# Mutating a minibinder against an archaeal rRNA methyltransferase

Target, an rRNA methyltransferase from a Desulfurococcaceae archaeon (possibly one domain): MVYYVGRVYRPSDDTWLLLDVLHERGPKGDLCIDLGAGSGILGIYALLNGFCKRVVFVDVMEDAVESARLNTVANKVHHVSVVALSDGVVGAGESVDIVIANPPYLPAQDPSRIDVTVEGGVEGYETVLNFIDFAREVLRRGGVLYLVYSSLSRPEVILAYLEDRGMRVSYSKYKRFFYETIYAVECVKT

Starting binder, 66 residues: MDEEELYKLLIQILEAIGIEVDPDEEDDGYDLVIRASDDLSPEEKKEKMREAFEVIVAFFKELDEQ

The predicted pose of the binder on its target:
């Protein structure tokens, strides 16, 4: 059961692709972060399937935080969850096992009015890079980042950034649409 | 100490460092939402959230190692 409060990003093809990757890879972590949590569906899925023992859900949007809170209660996983209203995650001492990140990644249609639910900046990749930095900071060595992004957001920049930060892509999937390709990657912190 | 008491302790520690915690009690635990105070500058909020994440991560890792 998934509830939505106000303007919250609803699951779409990017969410489903990332769920497919999680299901296929079957990771195991004691402590995980759902970064850009939205409704919390990714982190909740990880809890219910035993990929994560505990999840911290992080989002900058109050509607997302409230939705995630309601959904953890509805799915009876709130006792292993914390929901945080924050524009990032820092200071975890490299002790997090898994980060699941679904950032806003679309290029802005109007740079003066960024839609923070789906747009990641003027070029699109800016918030994706921030999410990579947050994940690298908190992940233990050998920890894993699951990340989704679009062909519309300069994927060559994103991939180069992952490499530069020692985040090795160990698995990837994509789904093609008429006007874009969605990528989901598993990255190991080296 | 049971999980309910452990979550109460976590809430107390977070509040002691100045984090706003919005718990609703449920039969089998708390649904916690945390945030830095709106009174803080953006830089101060970032530092408070860093402290909060350190507390949360350390607390859960210690419990999981028991």
């Amino acid at each position: 059961m998934v509830y939505y409060v106000g303007r919250v990003y609803r699951p779409s093809d990017d969410t489903w692709l990332l769920l497919d990757v999680l299901h296929e890879r079957g990771p195991k972590g004691d402590l995980c972060i759902d970064l850009g949590a939205g409704s919390g569906i990714l982190g909740i899925y990880a809890l219910l399937n035993g990929f994560c023992k505990r999840v911290v859900f992080v989002d900058v949007m109050e509607d997302a935080v409230e939705s995630a809170r309601l959904n953890t209660v509805a799915n009876k996983v709130h006792h292993v969850s914390v929901v945080a209203l924050s524009d990032g995650v820092v200071g975890a001492g490299e002790s997090v096992d898994i980060v699941i990140a679904n950032p806003p990644y679309l290029p802005a249609q109007d740079p003066s009015r960024i839609d923070v639910t789906v747009e990641g900046g003027v070029e699109g990749y800016e918030t994706v890079l921030n999410f990579i930095d947050f994940a690298r900071e908190v992940l233990r060595r050998g920890g894993v980042l699951y990340l989704v992004y679009s062909s519309l957001s300069r994927p060559e920049v994103i991939l180069a950034y992952l490499e530069d930060r020692g985040m090795r892509v160990s698995y990837s999937k994509y789904k093609r649409f008429f006007y874009e390709t969605i990528y989901a990657v598993e990255c190991v912190k080296t | 100490m049971d999980e309910e008491e452990l979550y109460k302790l976590l809430i107390q520690i977070l509040e002691a460092i100045g984090i706003e915690v919005d718990p609703d009690e449920e039969d089998d635990g708390y649904d916690l939402v945390i945030r830095a105070s709106d009174d803080l500058s953006p830089e101060e909020k970032k530092e408070k959230m860093r402290e909060a994440f350190e507390v949360i991560v350390a607390f859960f890792k210690e419990l999981d190692e028991q």

The binder's second strand pairs with a target edge strand at Val83 and Leu85, beside a target helix bearing Arg69. Its second helix covers a largely hydrophobic surface and the target loop around Val90. All structures and effects on binding here come from computation, with no experiment behind them.

## Round 1: aspartate 31 to alanine, leucine 32 to isoleucine

Binder Asp31 forms a salt bridge with target Arg69 and touches Val73, while binder Leu32 pairs its backbone with target Val83. The model finds the mutant more likely to bind, and it becomes the working design. Ala31 rests against target His78, and Ile32 only grazes target Val83. The contacts do not explain the gain, though isoleucine generally suits strands.

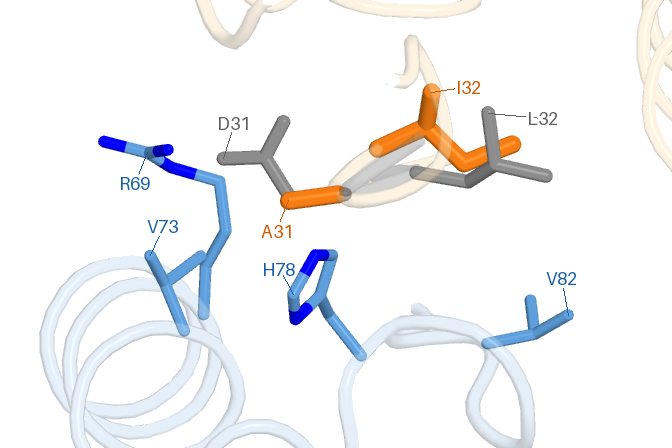
Aspartate 31 to alanine and leucine 32 to isoleucine, with old side chains gray, new ones orange, and target Arg69, Val73, His78 and Val82 blue. Here and below, any dashes link polar atoms that lie close in one sampled model; only those that persist from model to model count as bonds in the text.

## Round 2: glutamate 3 to arginine, valine 33 to threonine, phenylalanine 53 to isoleucine, lysine 61 to arginine

Binder Val33 lies against target Val65 and Arg69, and binder Phe53 against target Val56, Val58, Ala84 and Val89. The other two hardly reach the target. Binding becomes less likely, by the model, and the set is dropped. Thr33 loosens its contacts, and Ile53 packs only against target Ala92. A hydroxyl at position 33 may suit its greasy neighbors poorly, but no mutation is isolated.

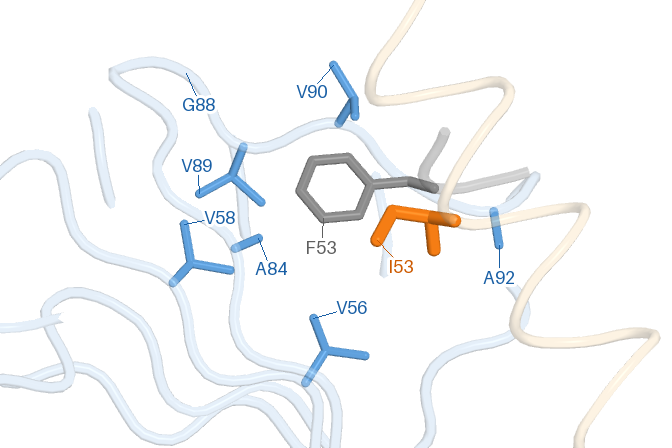
Phenylalanine 53 to isoleucine, with target Val56, Val58, Ala84, Val89 and Ala92.

## Round 3: glutamate 3 to aspartate, isoleucine 34 to valine, leucine 63 to valine, aspartate 64 to serine

Binder Glu3 is peripheral, and Ile34 contacts target Val82 and Ala84. Binder Leu63 touches target Arg54, and binder Asp64 forms salt bridges with target Lys53 and Arg54. The modelled likelihood of binding holds steady, so the working design stays. Both valines preserve the packing, and Val34 keeps the strand pairing. Ser64 loses the salt bridges, suggesting they are dispensable in this combination.

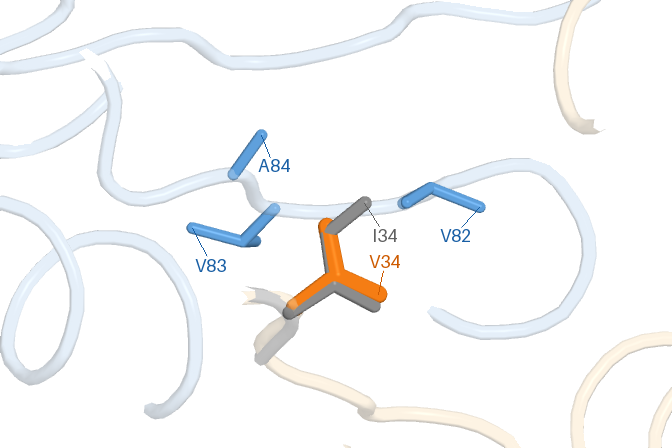
Isoleucine 34 to valine, with target Val82, Val83 and Ala84.

## Round 4: arginine 50 to glycine

Binder Arg50 lies across target Val90 and Gly91 and forms a salt bridge with Glu137. This single mutation makes the design more likely to bind, by the model, and is kept. Gly50 only brushes the loop, but binder Lys46 now packs against target Gly88 and Val89 and makes a backbone hydrogen bond with Val90. Removing the side chain probably lets the loop settle against the helix.

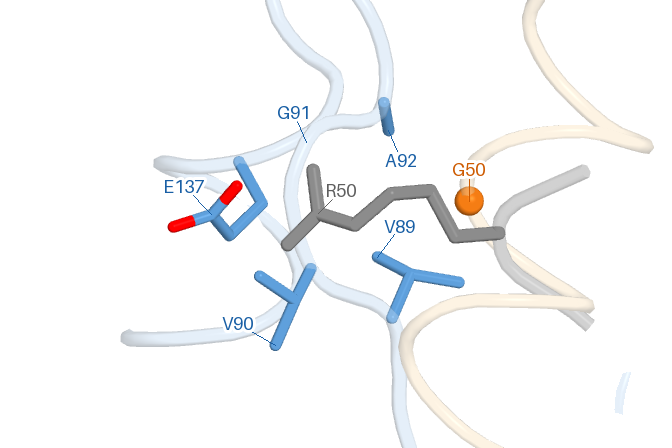
Arginine 50 to glycine, with target Val90, Gly91 and Glu137.

## Round 5: valine 33 to isoleucine, arginine 35 to methionine, isoleucine 56 to phenylalanine

Binder Val33 touches target Val65, Arg69 and Val83. Binder Arg35 forms a salt bridge with target Glu62, and binder Ile56 meets target Val82. The model rates the mutant less likely to bind, and it is discarded. Met35 loses the salt bridge. Ile33 and Phe56 reach additional residues, yet binder positions 53, 57 and 60 each lose a contact, perhaps because the added bulk disturbs the helix's fit.

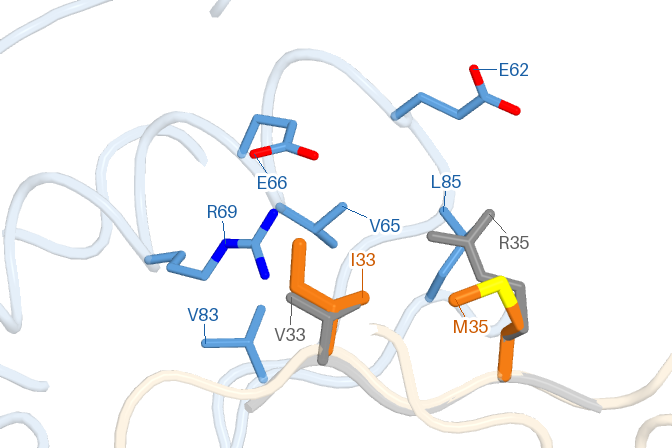
Valine 33 to isoleucine and arginine 35 to methionine, with target Glu62, Val65, Arg69 and Leu85.

## Round 6: glutamate 26 to phenylalanine, glutamate 44 to glutamine, phenylalanine 53 to isoleucine, valine 57 to alanine

Binder Glu26 touches target Val73 and His78, while Glu44 has no lasting contact. Binder Phe53 sits among hydrophobic residues, including target Ile33 and Phe134, and binder Val57 meets target Leu31. By the model, binding is more likely, and all four carry forward. Phe26 covers target Val73, Ile53 touches target Ile33, Phe134 and Val138, and Ala57 makes only light contact. Smaller helix side chains may seat better, although Ile53 also appeared in round 2, so its effect may depend on its companions.

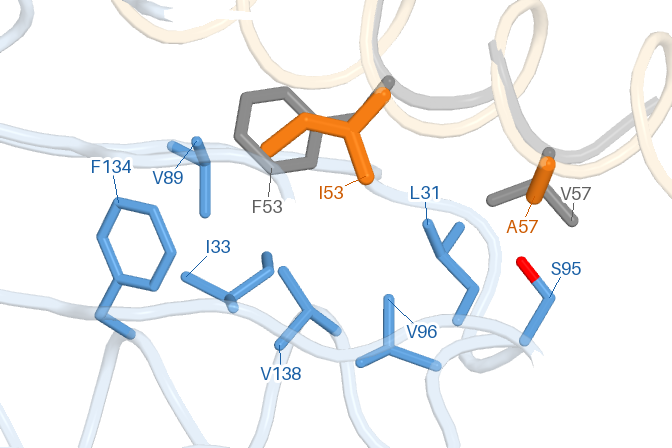
Phenylalanine 53 to isoleucine and valine 57 to alanine, with target Leu31, Ile33, Phe134 and Val138.

## Round 7: isoleucine 32 to tryptophan, lysine 46 to aspartate

Binder Ile32 rests on target Val82, and binder Lys46 runs along target Gly88 to Val90. The pair is less likely to bind in the model and is rejected. Both replacements retain those contacts, but Asp46 brings a negative charge close to target Asp87. Repulsion is a plausible cause, though the bulk of Trp32 may contribute.

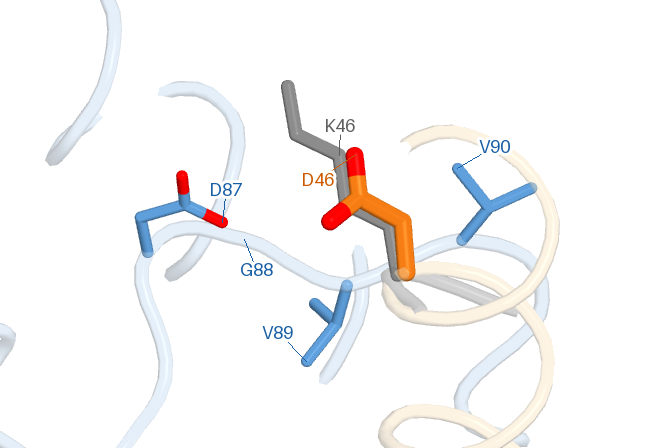
Lysine 46 to aspartate, with target Asp87, Gly88, Val89 and Val90.

## Round 8: tyrosine 7 to tryptophan, lysine 46 to histidine, glycine 50 to isoleucine

Binder Tyr7 touches target His79 and hydrogen-bonds to the Ser81 backbone. Binder Lys46 holds the Val90 loop, which Gly50 skims. The model makes binding far less likely, and none is kept. Trp7 loses its hydrogen bond, His46 retains only target Val89, and Ile50 presses on target Gly91. Refilling the space at position 50 may break the loop's close fit.

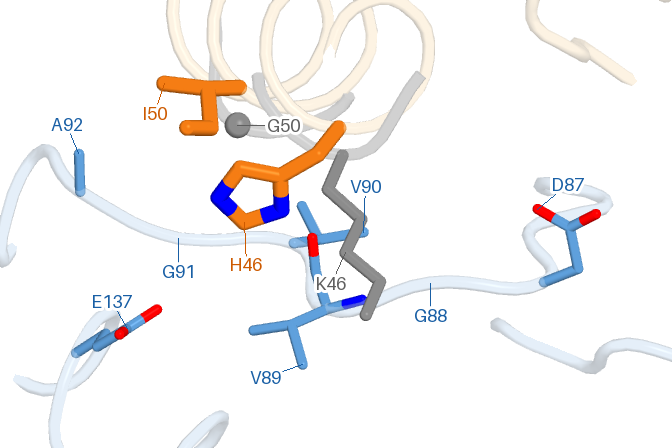
Lysine 46 to histidine and glycine 50 to isoleucine, with target Val89, Val90 and Gly91.

## Round 9: glycine 50 to tryptophan, alanine 57 to histidine, aspartate 64 to glutamine

Binder Gly50 and Ala57 make only glancing contacts, and Asp64 pairs with target Lys53 and Arg54. This variant is less likely to bind, by the model, and is set aside. The binder shifts, with Trp50 against target Leu31, Val90 and Gly91, His57 hydrogen-bonded to target Arg54, and Gln64 disengaged. The original pose probably lacks room for the rings.

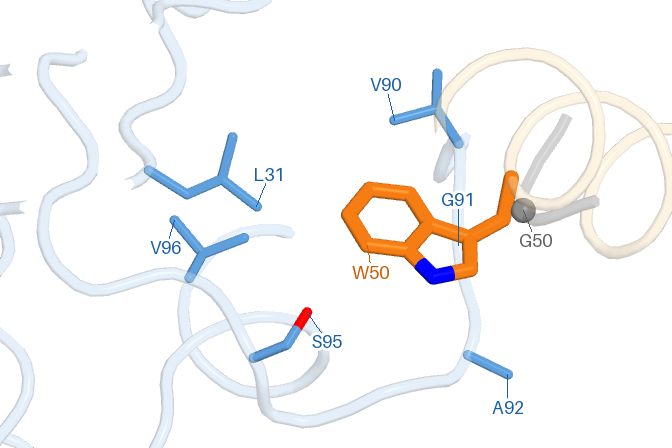
Glycine 50 to tryptophan, with the old binder overlaid on the new pose near target Leu31, Val90 and Gly91.

## Round 10: arginine 35 to methionine, glutamate 54 to asparagine

Binder Arg35 contacts target Glu62 and Leu85, and binder Glu54 touches target Gly93. The model sees essentially no change in the likelihood of binding, so neither is adopted. Met35 keeps only Leu85, while Asn54 hydrogen-bonds to the backbone of target Gly91 and Gly93. The new bonds may offset the lost salt bridge, or neither may matter much.

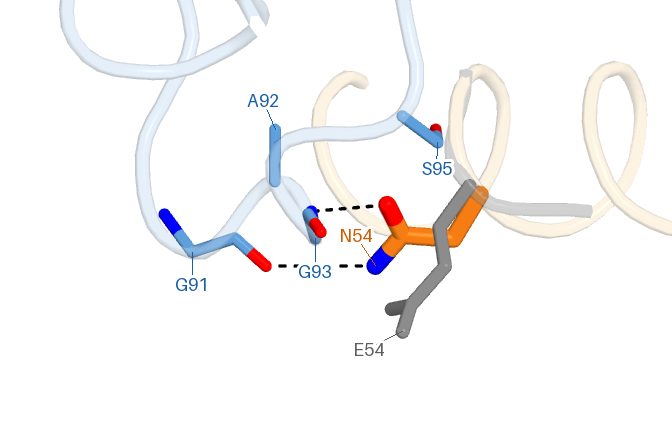
Glutamate 54 to asparagine, with target Gly91, Ala92 and Gly93.

## Round 11: aspartate 24 to tyrosine, phenylalanine 60 to tyrosine

Binder Asp24 forms a salt bridge with target Arg69 but sits near the like-charged Glu66. Binder Phe60 leans on target Arg54. Binding is about as likely as before, by the model, and the working design stands. Tyr24 packs against Arg69, and Tyr60 adds target Leu31. Binder Asp22 loses its bonds to Arg69, possibly cancelling any benefit.

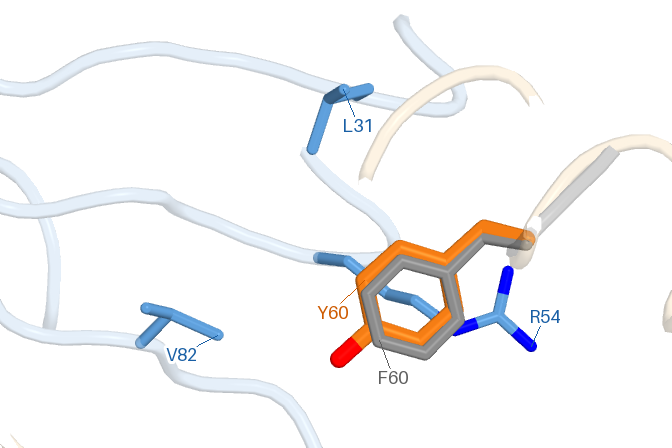
Phenylalanine 60 to tyrosine, with target Leu31, Arg54 and Val82.

## Round 12: leucine 6 to isoleucine, aspartate 24 to glutamine, lysine 46 to arginine

Binder Leu6 has no persistent target contact, Asp24 lies near target Glu66 and Arg69, and Lys46 follows the Val90 loop. The model judges this set more likely to bind, and it becomes the working design. Gln24 hydrogen-bonds to Arg69 without a charge to repel Glu66. Arg46 keeps the loop contacts, reaches target Phe134 and forms a salt bridge with Asp87. Better charge matching at either site may explain the gain.

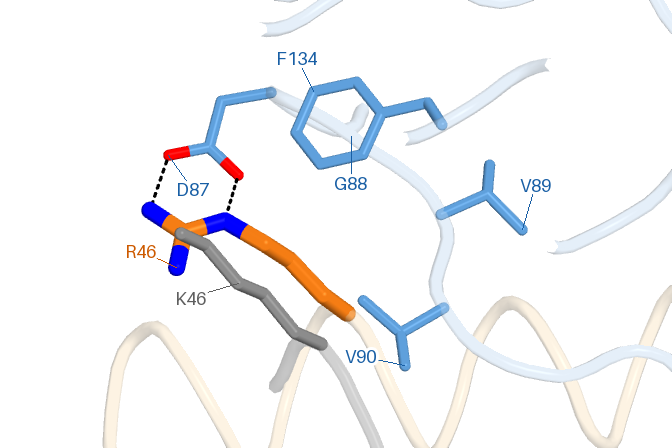
Lysine 46 to arginine, with target Asp87, Val90 and Phe134.

## Round 13: glutamine 24 to alanine, glutamate 54 to glutamine, aspartate 64 to phenylalanine

Binder Gln24 hydrogen-bonds to target Arg69, Glu54 touches target Ala92 and Gly93, and Asp64 pairs with target Lys53 and Arg54. The modelled chance of binding falls, and the mutations are dropped. Gln54 gains a hydrogen bond to the target Gly91 backbone, but Ala24 and Phe64 offer only packing. The lost polar contacts may together outweigh that gain.

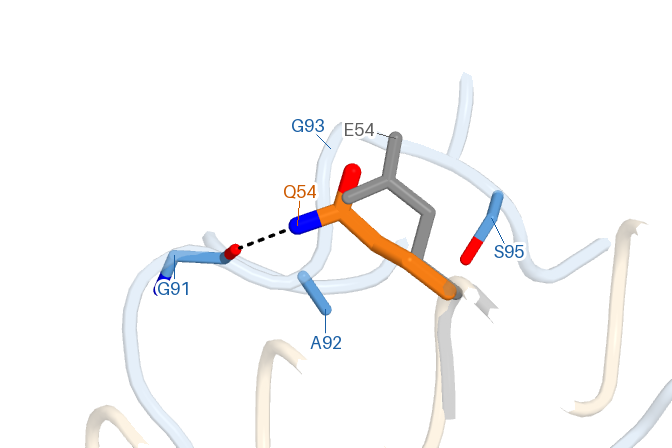
Glutamate 54 to glutamine, with target Gly91, Ala92 and Gly93.

## Round 14: isoleucine 32 to glutamate, isoleucine 34 to glutamine

Both binder isoleucines pair with the target strand and pack against its Val82, with Ile34 also touching Ala84. By the model, the mutant is far less likely to bind, and it is rejected. Gln34 keeps its backbone bonds, Glu32 loses its pairing, and neither retains the packing. Polar side chains probably fit this hydrophobic seam badly.

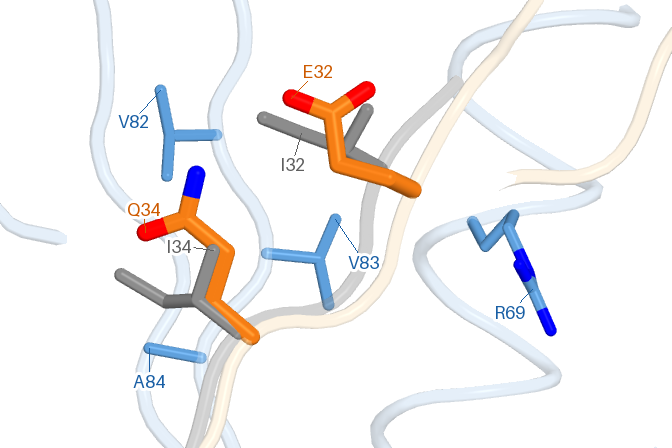
Isoleucine 32 to glutamate and isoleucine 34 to glutamine, with target Val82, Val83 and Ala84.

## Round 15: tyrosine 7 to leucine

Binder Tyr7 hydrogen-bonds to the backbone of target His78, His79 and Ser81. The model leaves the likelihood of binding about level, and tyrosine stays. Leu7 merely grazes the histidines, so those bonds appear to contribute little.

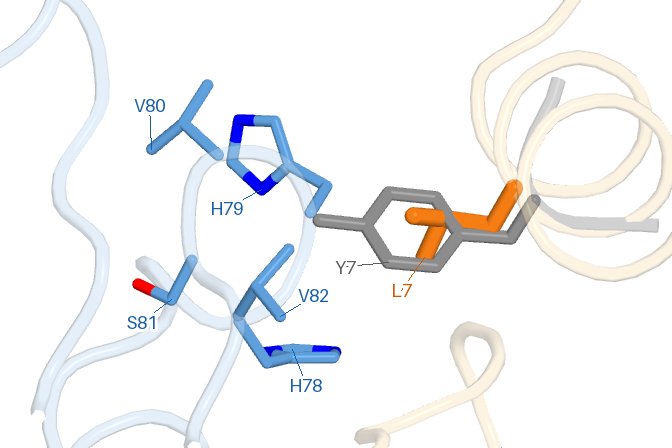
Tyrosine 7 to leucine, with target His78, His79 and Ser81.

## Round 16: proline 23 to leucine, glutamine 24 to phenylalanine, alanine 31 to proline, alanine 57 to phenylalanine

Binder Pro23 brushes target Arg69, to which Gln24 and the Ala31 backbone hydrogen-bond. Binder Ala57 skims target Leu31 and Ser95. Binding is far less likely, by the model, and the set is discarded. Both hydrogen bonds vanish and the binder shifts, with Phe57 against target Leu31, Arg54, Val56 and Val80 to Val82. That ring may displace the helix, and proline may distort the strand.

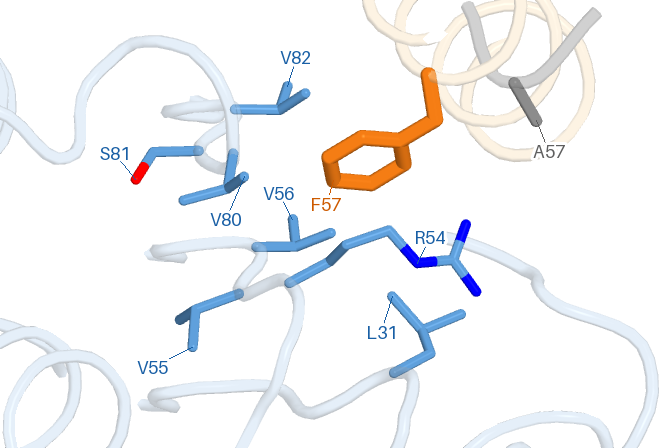
Alanine 57 to phenylalanine, with the old binder overlaid on the new pose near target Leu31, Arg54, Val56 and Val82.

## The final design

The best design combines the mutations of rounds 1, 4, 6 and 12. The model predicts its interface confidently and finds it far more likely to bind than the starting binder.

Final sequence: MDEEEIYKLLIQILEAIGIEVDPQEFDDGYAIVIRASDDLSPEQKREKMGEAIEVIAAFFKELDEQ

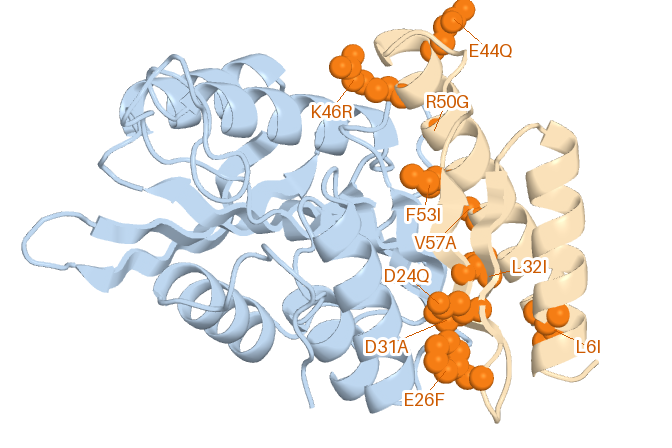
The final complex, with the target pale blue, the binder pale orange and side chains that differ from the start as orange spheres.

## What the target wants

The predictions favor a binder strand paired with target Val83 and Leu85, with branched hydrophobic residues at binder positions 32 to 34. On the binder helix, they favor isoleucines at 53 and 56 over the hydrophobic surface, glycine at 50 to admit the target loop, alanine at 57, and arginine at 46 facing target Asp87. Around target Arg69, they favor hydrogen-bond partners such as binder Asp22 and Gln24. Binder Tyr7 seems replaceable.

The predictions disfavor polar residues at binder positions 32 to 34, a negative charge at 46, and bulk at 50 or 57, even where it adds contacts. Most of these preferences are inferred from grouped mutations, and glycine 50 is the only gain shown in isolation.